Scientist: How does a binder hold a surface where acidic and basic side chains lie among exposed hydrophobic ones? That is the problem posed by the Ig-like C2-type domain of human hyaluronan and proteoglycan link protein 4.

The target sequence is: SVVVQTAPGQVVSHRGGTIVLPCRYHYEAAAHGHDGVRLKWTKVVDPLAFTDVFVALGPQHRAFGSYRGRAELQGDGPGDASLVLRNVTLQDYGRYECEVTNELEDDAGMVKLDLE

The starting minibinder, 93 residues long, is: MSEAEARRRREKLRERLRRRIARNRRYFDPEDVAYFERLAEEIDELDGLIFFMAFLLALDPSLNFGPPSEEERIAAARRFYEANRGRLERLAE

Colleague: All binding effects here are computed from predicted structures, and nothing is measured. Initially, the binder's helix 1 presents arginines to target D52, E97, E99 and D106. Helix 3 rests against target E103, and the following loop reaches target K40 and R62.

Scientist: What happens with L57H in helix 3 and D60E in that loop?

Colleague: Predicted affinity falls sharply. Binder L57 originally lies against target T101 and E103, while D60 pairs with target K40. The variant cannot be placed reliably, so its contacts offer no explanation.

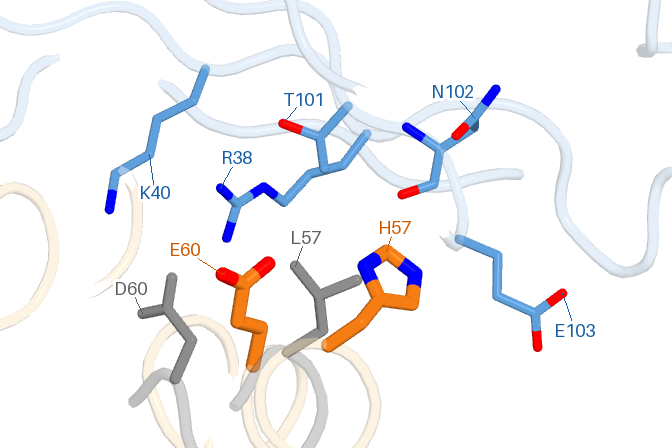
L57H and D60E near target R38, K40, T101 and E103, with old side chains gray, new ones orange and target residues blue. Each close-up shows one of several predicted models, with close polar atoms joined by dashes; a bond that most other predictions lack is treated as absent in the text.

Scientist: And R23K in helix 1, with S62T in the loop?

Colleague: Predicted affinity rises, and this becomes the template, the design that subsequent replacements build on. Lysine keeps the salt bridges to target E97 and E99 and adds contact with F50. Threonine retains the hydrogen bond to target K40 and gains a backbone bond to target R62. Either replacement could be responsible.

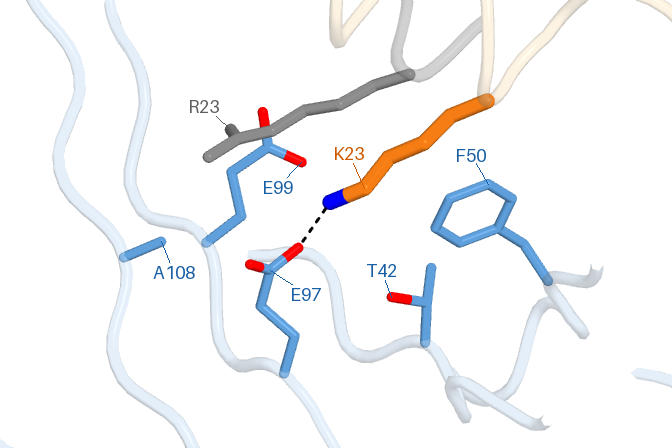
R23K beside target F50, E97 and E99.

Scientist: What does R16M do in helix 1?

Colleague: It is predicted to bind better and joins the template. A salt bridge to target D106 gives way to packing along L104, E105 and D106. The binder shifts, bringing its I50 and M53 against the target loop around E103. A flexible nonpolar chain seems to suit this spot better than a charge.

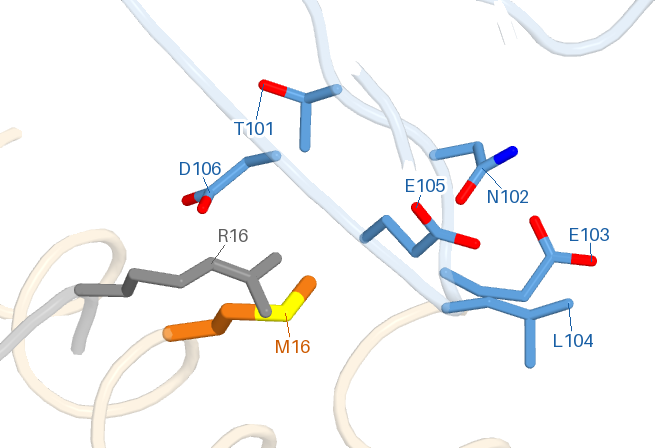
R16M beside target L104, E105 and D106.

Scientist: How about T62P in the loop?

Colleague: Predicted affinity falls. Proline has no hydroxyl to bond with target K40, and packing against target K40 and F64 disappears too. A backbone bond to target R62 apparently cannot compensate.

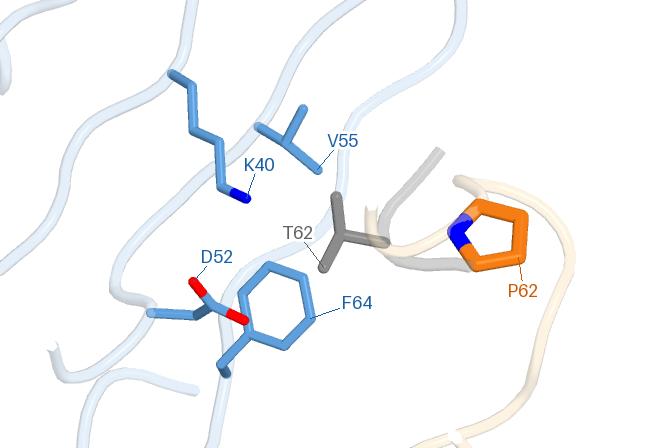
T62P near target K40 and F64.

Scientist: What about R73K in helix 4?

Colleague: That is predicted to bind much worse. Arginine lies against target R62 despite their shared charge, as flat guanidinium groups can. Lysine keeps the charge but loses the packing, and binder P67 loses its backbone bond to the same residue, which may explain the drop.

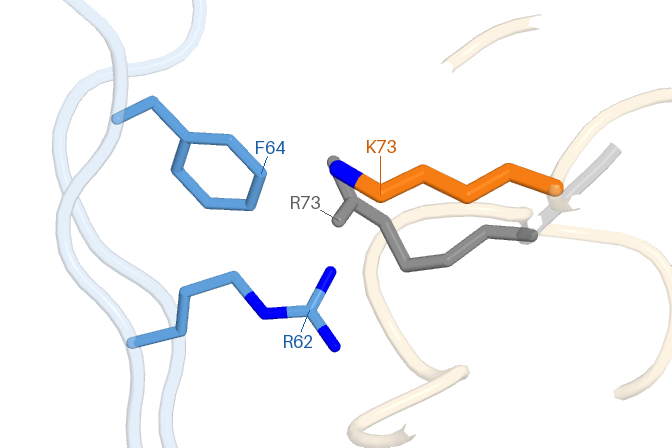
R73K beside target R62 and F64.

Scientist: Suppose L57F in helix 3 accompanies R73M?

Colleague: Predicted affinity falls steeply. Phenylalanine keeps leucine's contacts and adds target T101, but methionine lets go of target R62. The binder shifts, and its R20 loses target E99 and T101. This step cannot separate the two effects.

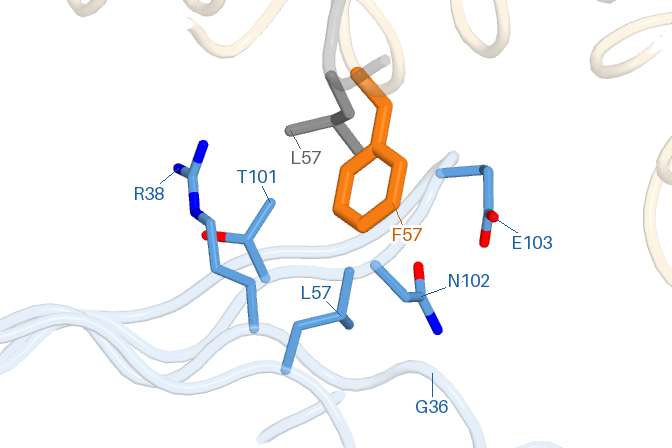
L57F among target R38, T101, N102 and E103.

Scientist: And M16R with the loop replacement N64F?

Colleague: The pair is predicted to bind far worse. Arginine recovers the salt bridge to target D106 but gives up L104 and E105. Binder position 64 loses its backbone bond to target R62 and now only grazes it. Both losses plausibly matter.

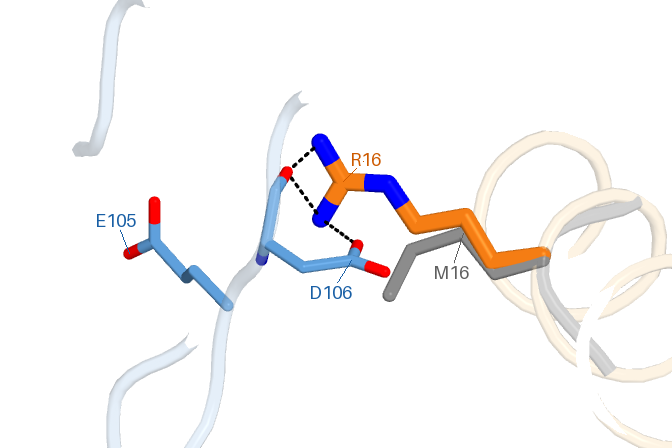
M16R near target E105 and D106, with the old binder overlaid on the new pose.

Scientist: What follows from R73P?

Colleague: A large fall in predicted affinity. No dependable arrangement of the complex emerges. Proline removes the side chain that meets target R62 and may also distort helix 4, though that is inference.

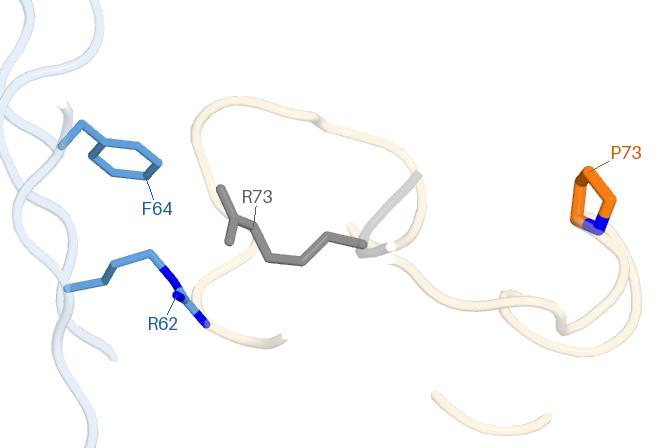
R73P near target R62 and F64, with the variant overlaid on the earlier pose.

Scientist: How do K23D in helix 1 and P67W in the loop fare?

Colleague: They are predicted to bind worse. Aspartate forfeits the bridges to target E97 and E99 and puts negative charge beside E99. That seems the likelier cause, since tryptophan preserves the backbone bond to target R62.

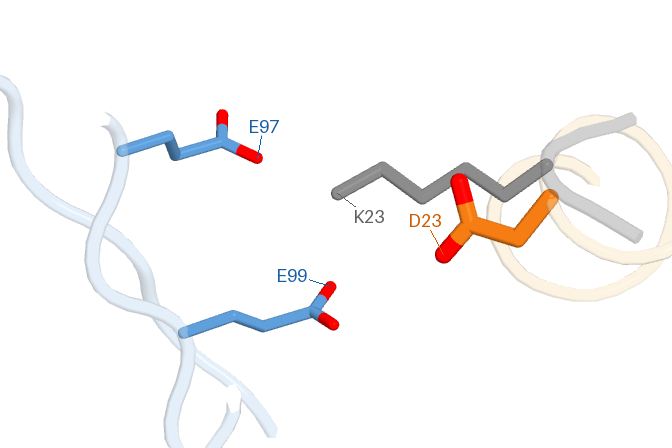
K23D beside target E97 and E99.

Scientist: What about L13H, earlier in helix 1?

Colleague: Predicted affinity falls. Leucine only brushes target E103 and L104, whereas histidine hydrogen-bonds to the L104 backbone. However, binder M16, I50 and M53 each lose some contact with that loop, suggesting the bond costs more in packing than it returns.

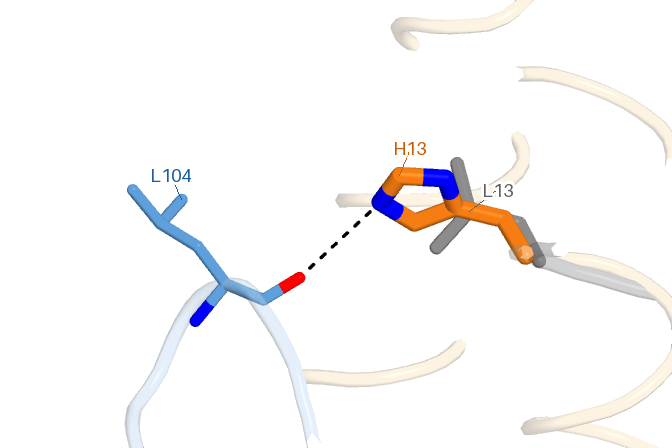
L13H beside target L104, with the old binder overlaid on the new pose.

Scientist: And K12R in helix 1 with I50K in helix 3?

Colleague: This variant is predicted to bind worse. Position 12 has no lasting target contact either way. Isoleucine covers target E103 and L104, but lysine engages neither, so lost nonpolar packing is a reasonable explanation.

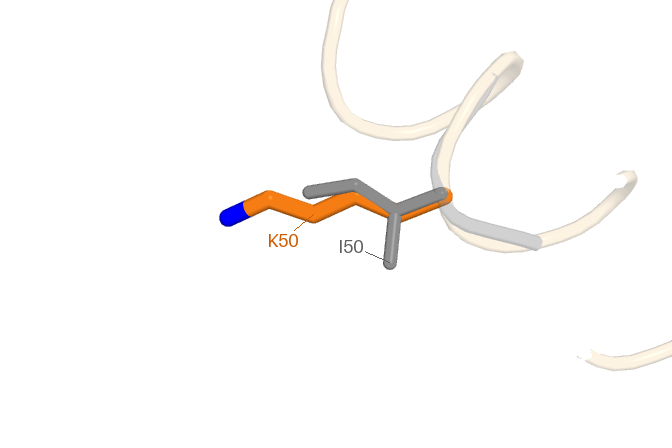
I50K, with the old binder overlaid on the new pose and no target residue near enough to draw.

Scientist: What comes of R20H in helix 1 and P67V in the loop?

Colleague: Predicted affinity rises, and both enter the template. Histidine gives up arginine's bonds to target E99 and T101 and merely skims R38, but a positive charge near target K40 is also gone. Binder D60 pairs with K40 again, while valine keeps the backbone bond to target R62. Reduced repulsion may help, although neither replacement is tested alone.

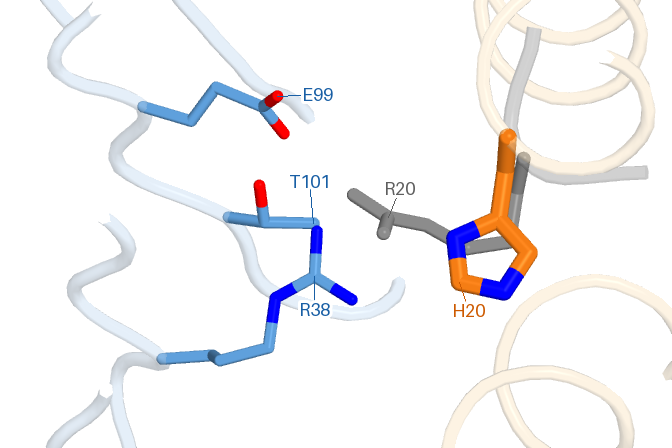
R20H near target R38, E99 and T101.

Scientist: How does I50Y do in helix 3?

Colleague: It is predicted to bind worse. Tyrosine keeps target L104 but loses E103, and binder M53 and L57 shed contacts too. The larger ring probably disturbs how this helix sits.

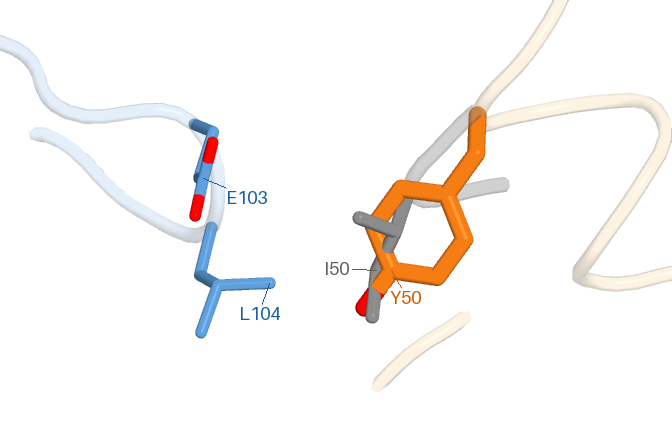
I50Y beside target E103 and L104.

Scientist: Then M53Y in helix 3 with L63W in the loop?

Colleague: Predicted affinity falls a long way. Tyrosine adds contact with target L104 and a hydrogen bond to D106, yet binder I50 comes off the target loop. Tryptophan retains target R38 but loses target L57. The extra bulk may prevent neighbours from settling.

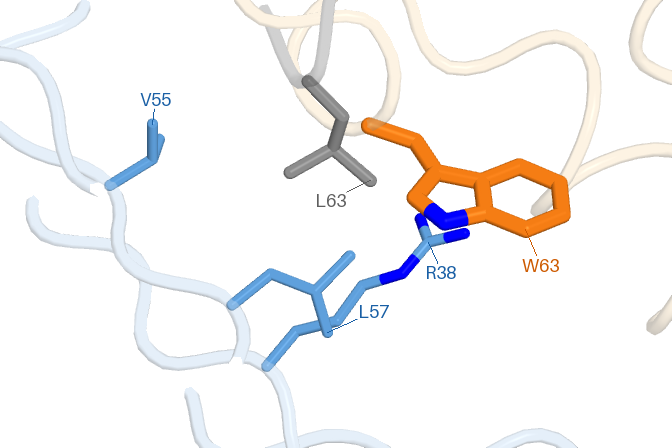
L63W near target R38, V55 and L57.

Scientist: What if the step is K23W with V67W?

Colleague: The design is predicted to bind much worse. Position 23 loses target F50, E97 and E99, scarcely reaching K40 and D52 instead. In the binder loop, both position 67 and F65 lose backbone bonds to target R62. Either region could account for the fall.

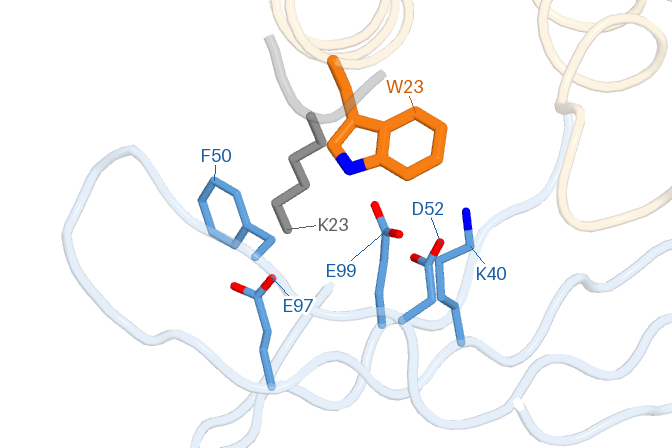
K23W among target K40, F50, D52, E97 and E99.

Scientist: And the loop replacement P68Q with R73W?

Colleague: Predicted affinity falls greatly. In the template, P68 lightly contacts target R62 and R73 lies against it. The variant has no trustworthy placement, so the cause is uncertain, though the result fits the other replacements of R73.

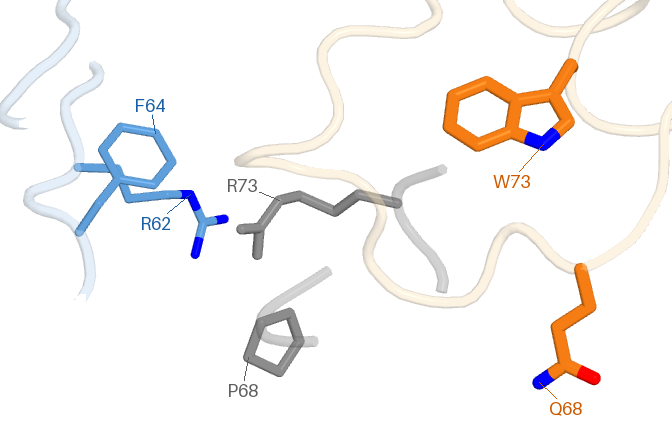
R73W and P68Q near target R62 and F64, with the variant overlaid on the earlier pose.

Scientist: What about K23R together with I50K?

Colleague: They are predicted to bind far worse. Arginine keeps the bridges to target E97 and E99 and adds T42. Lysine at binder position 50 holds target L104 but loses E103, and binder L57 leaves target R38. Both replacements echo earlier, less favored designs, so neither takes sole blame.

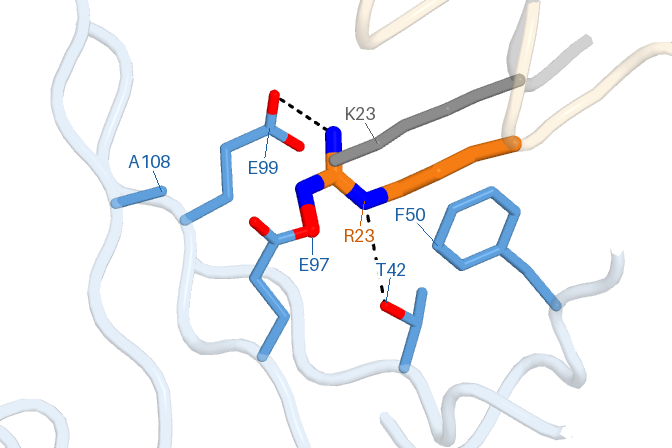
K23R beside target T42, F50, E97 and E99.

Scientist: And M16R with L63I in the loop?

Colleague: Predicted affinity falls markedly. Arginine bridges to target D106 and bonds to the backbone of N102 and L104, but loses methionine's packing against L104. Isoleucine keeps target R38 and loses target L57. The added polar bonds apparently do not repay the lost nonpolar contact.

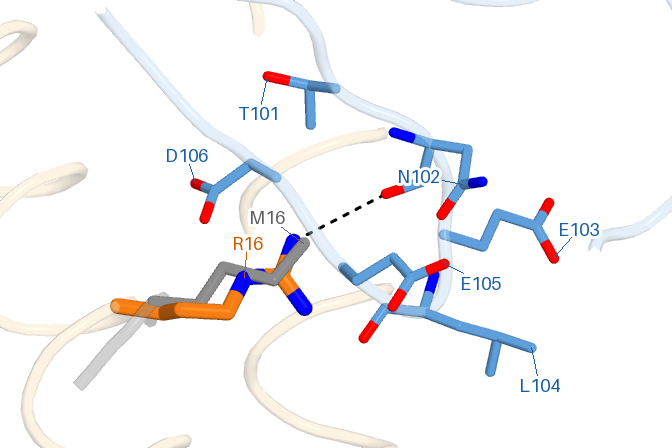
M16R near target N102, L104, E105 and D106.

Scientist: Which design comes out best overall?

Colleague: The template carrying R16M, R20H, R23K, S62T and P67V. It is predicted to bind far better than the start, with a confidently modelled interface.

Its sequence is: MSEAEARRRREKLREMLRRHIAKNRRYFDPEDVAYFERLAEEIDELDGLIFFMAFLLALDPTLNFGVPSEEERIAAARRFYEANRGRLERLAE

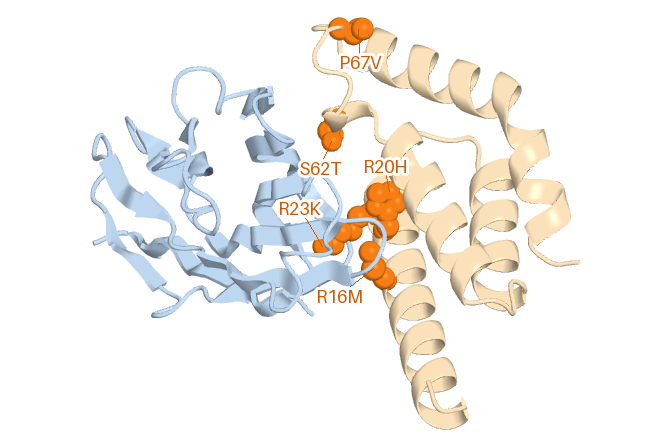
The final complex, with the target pale blue, the binder pale orange and side chains that differ from the start as orange spheres.

Scientist: So what does this target want from a binder?

Colleague: The predictions favor nonpolar, nonaromatic side chains around target E103 and L104, supplied by binder L13, M16, I50, M53 and L57. They favor lysine at binder position 23, facing target E97 and E99, while binder R19 and R26 pair with target D106 and D52. Position 20 need not stay positive.

In the binder loop, they favor T62 bonding to target K40, leucine at 63 against target R38 and L57, and F65 spread over the strands. Target R62 is best met by backbone bonds from that loop and an arginine at binder position 73.

They disfavor replacing that arginine, putting proline at 62, or placing acid or tryptophan at 23. Designs with lysine or aromatic rings on helix 3's contact face also fare poorly, although much of this evidence comes from paired replacements. An extra hydrogen bond or salt bridge seems a poor trade when it displaces packing on the target loop.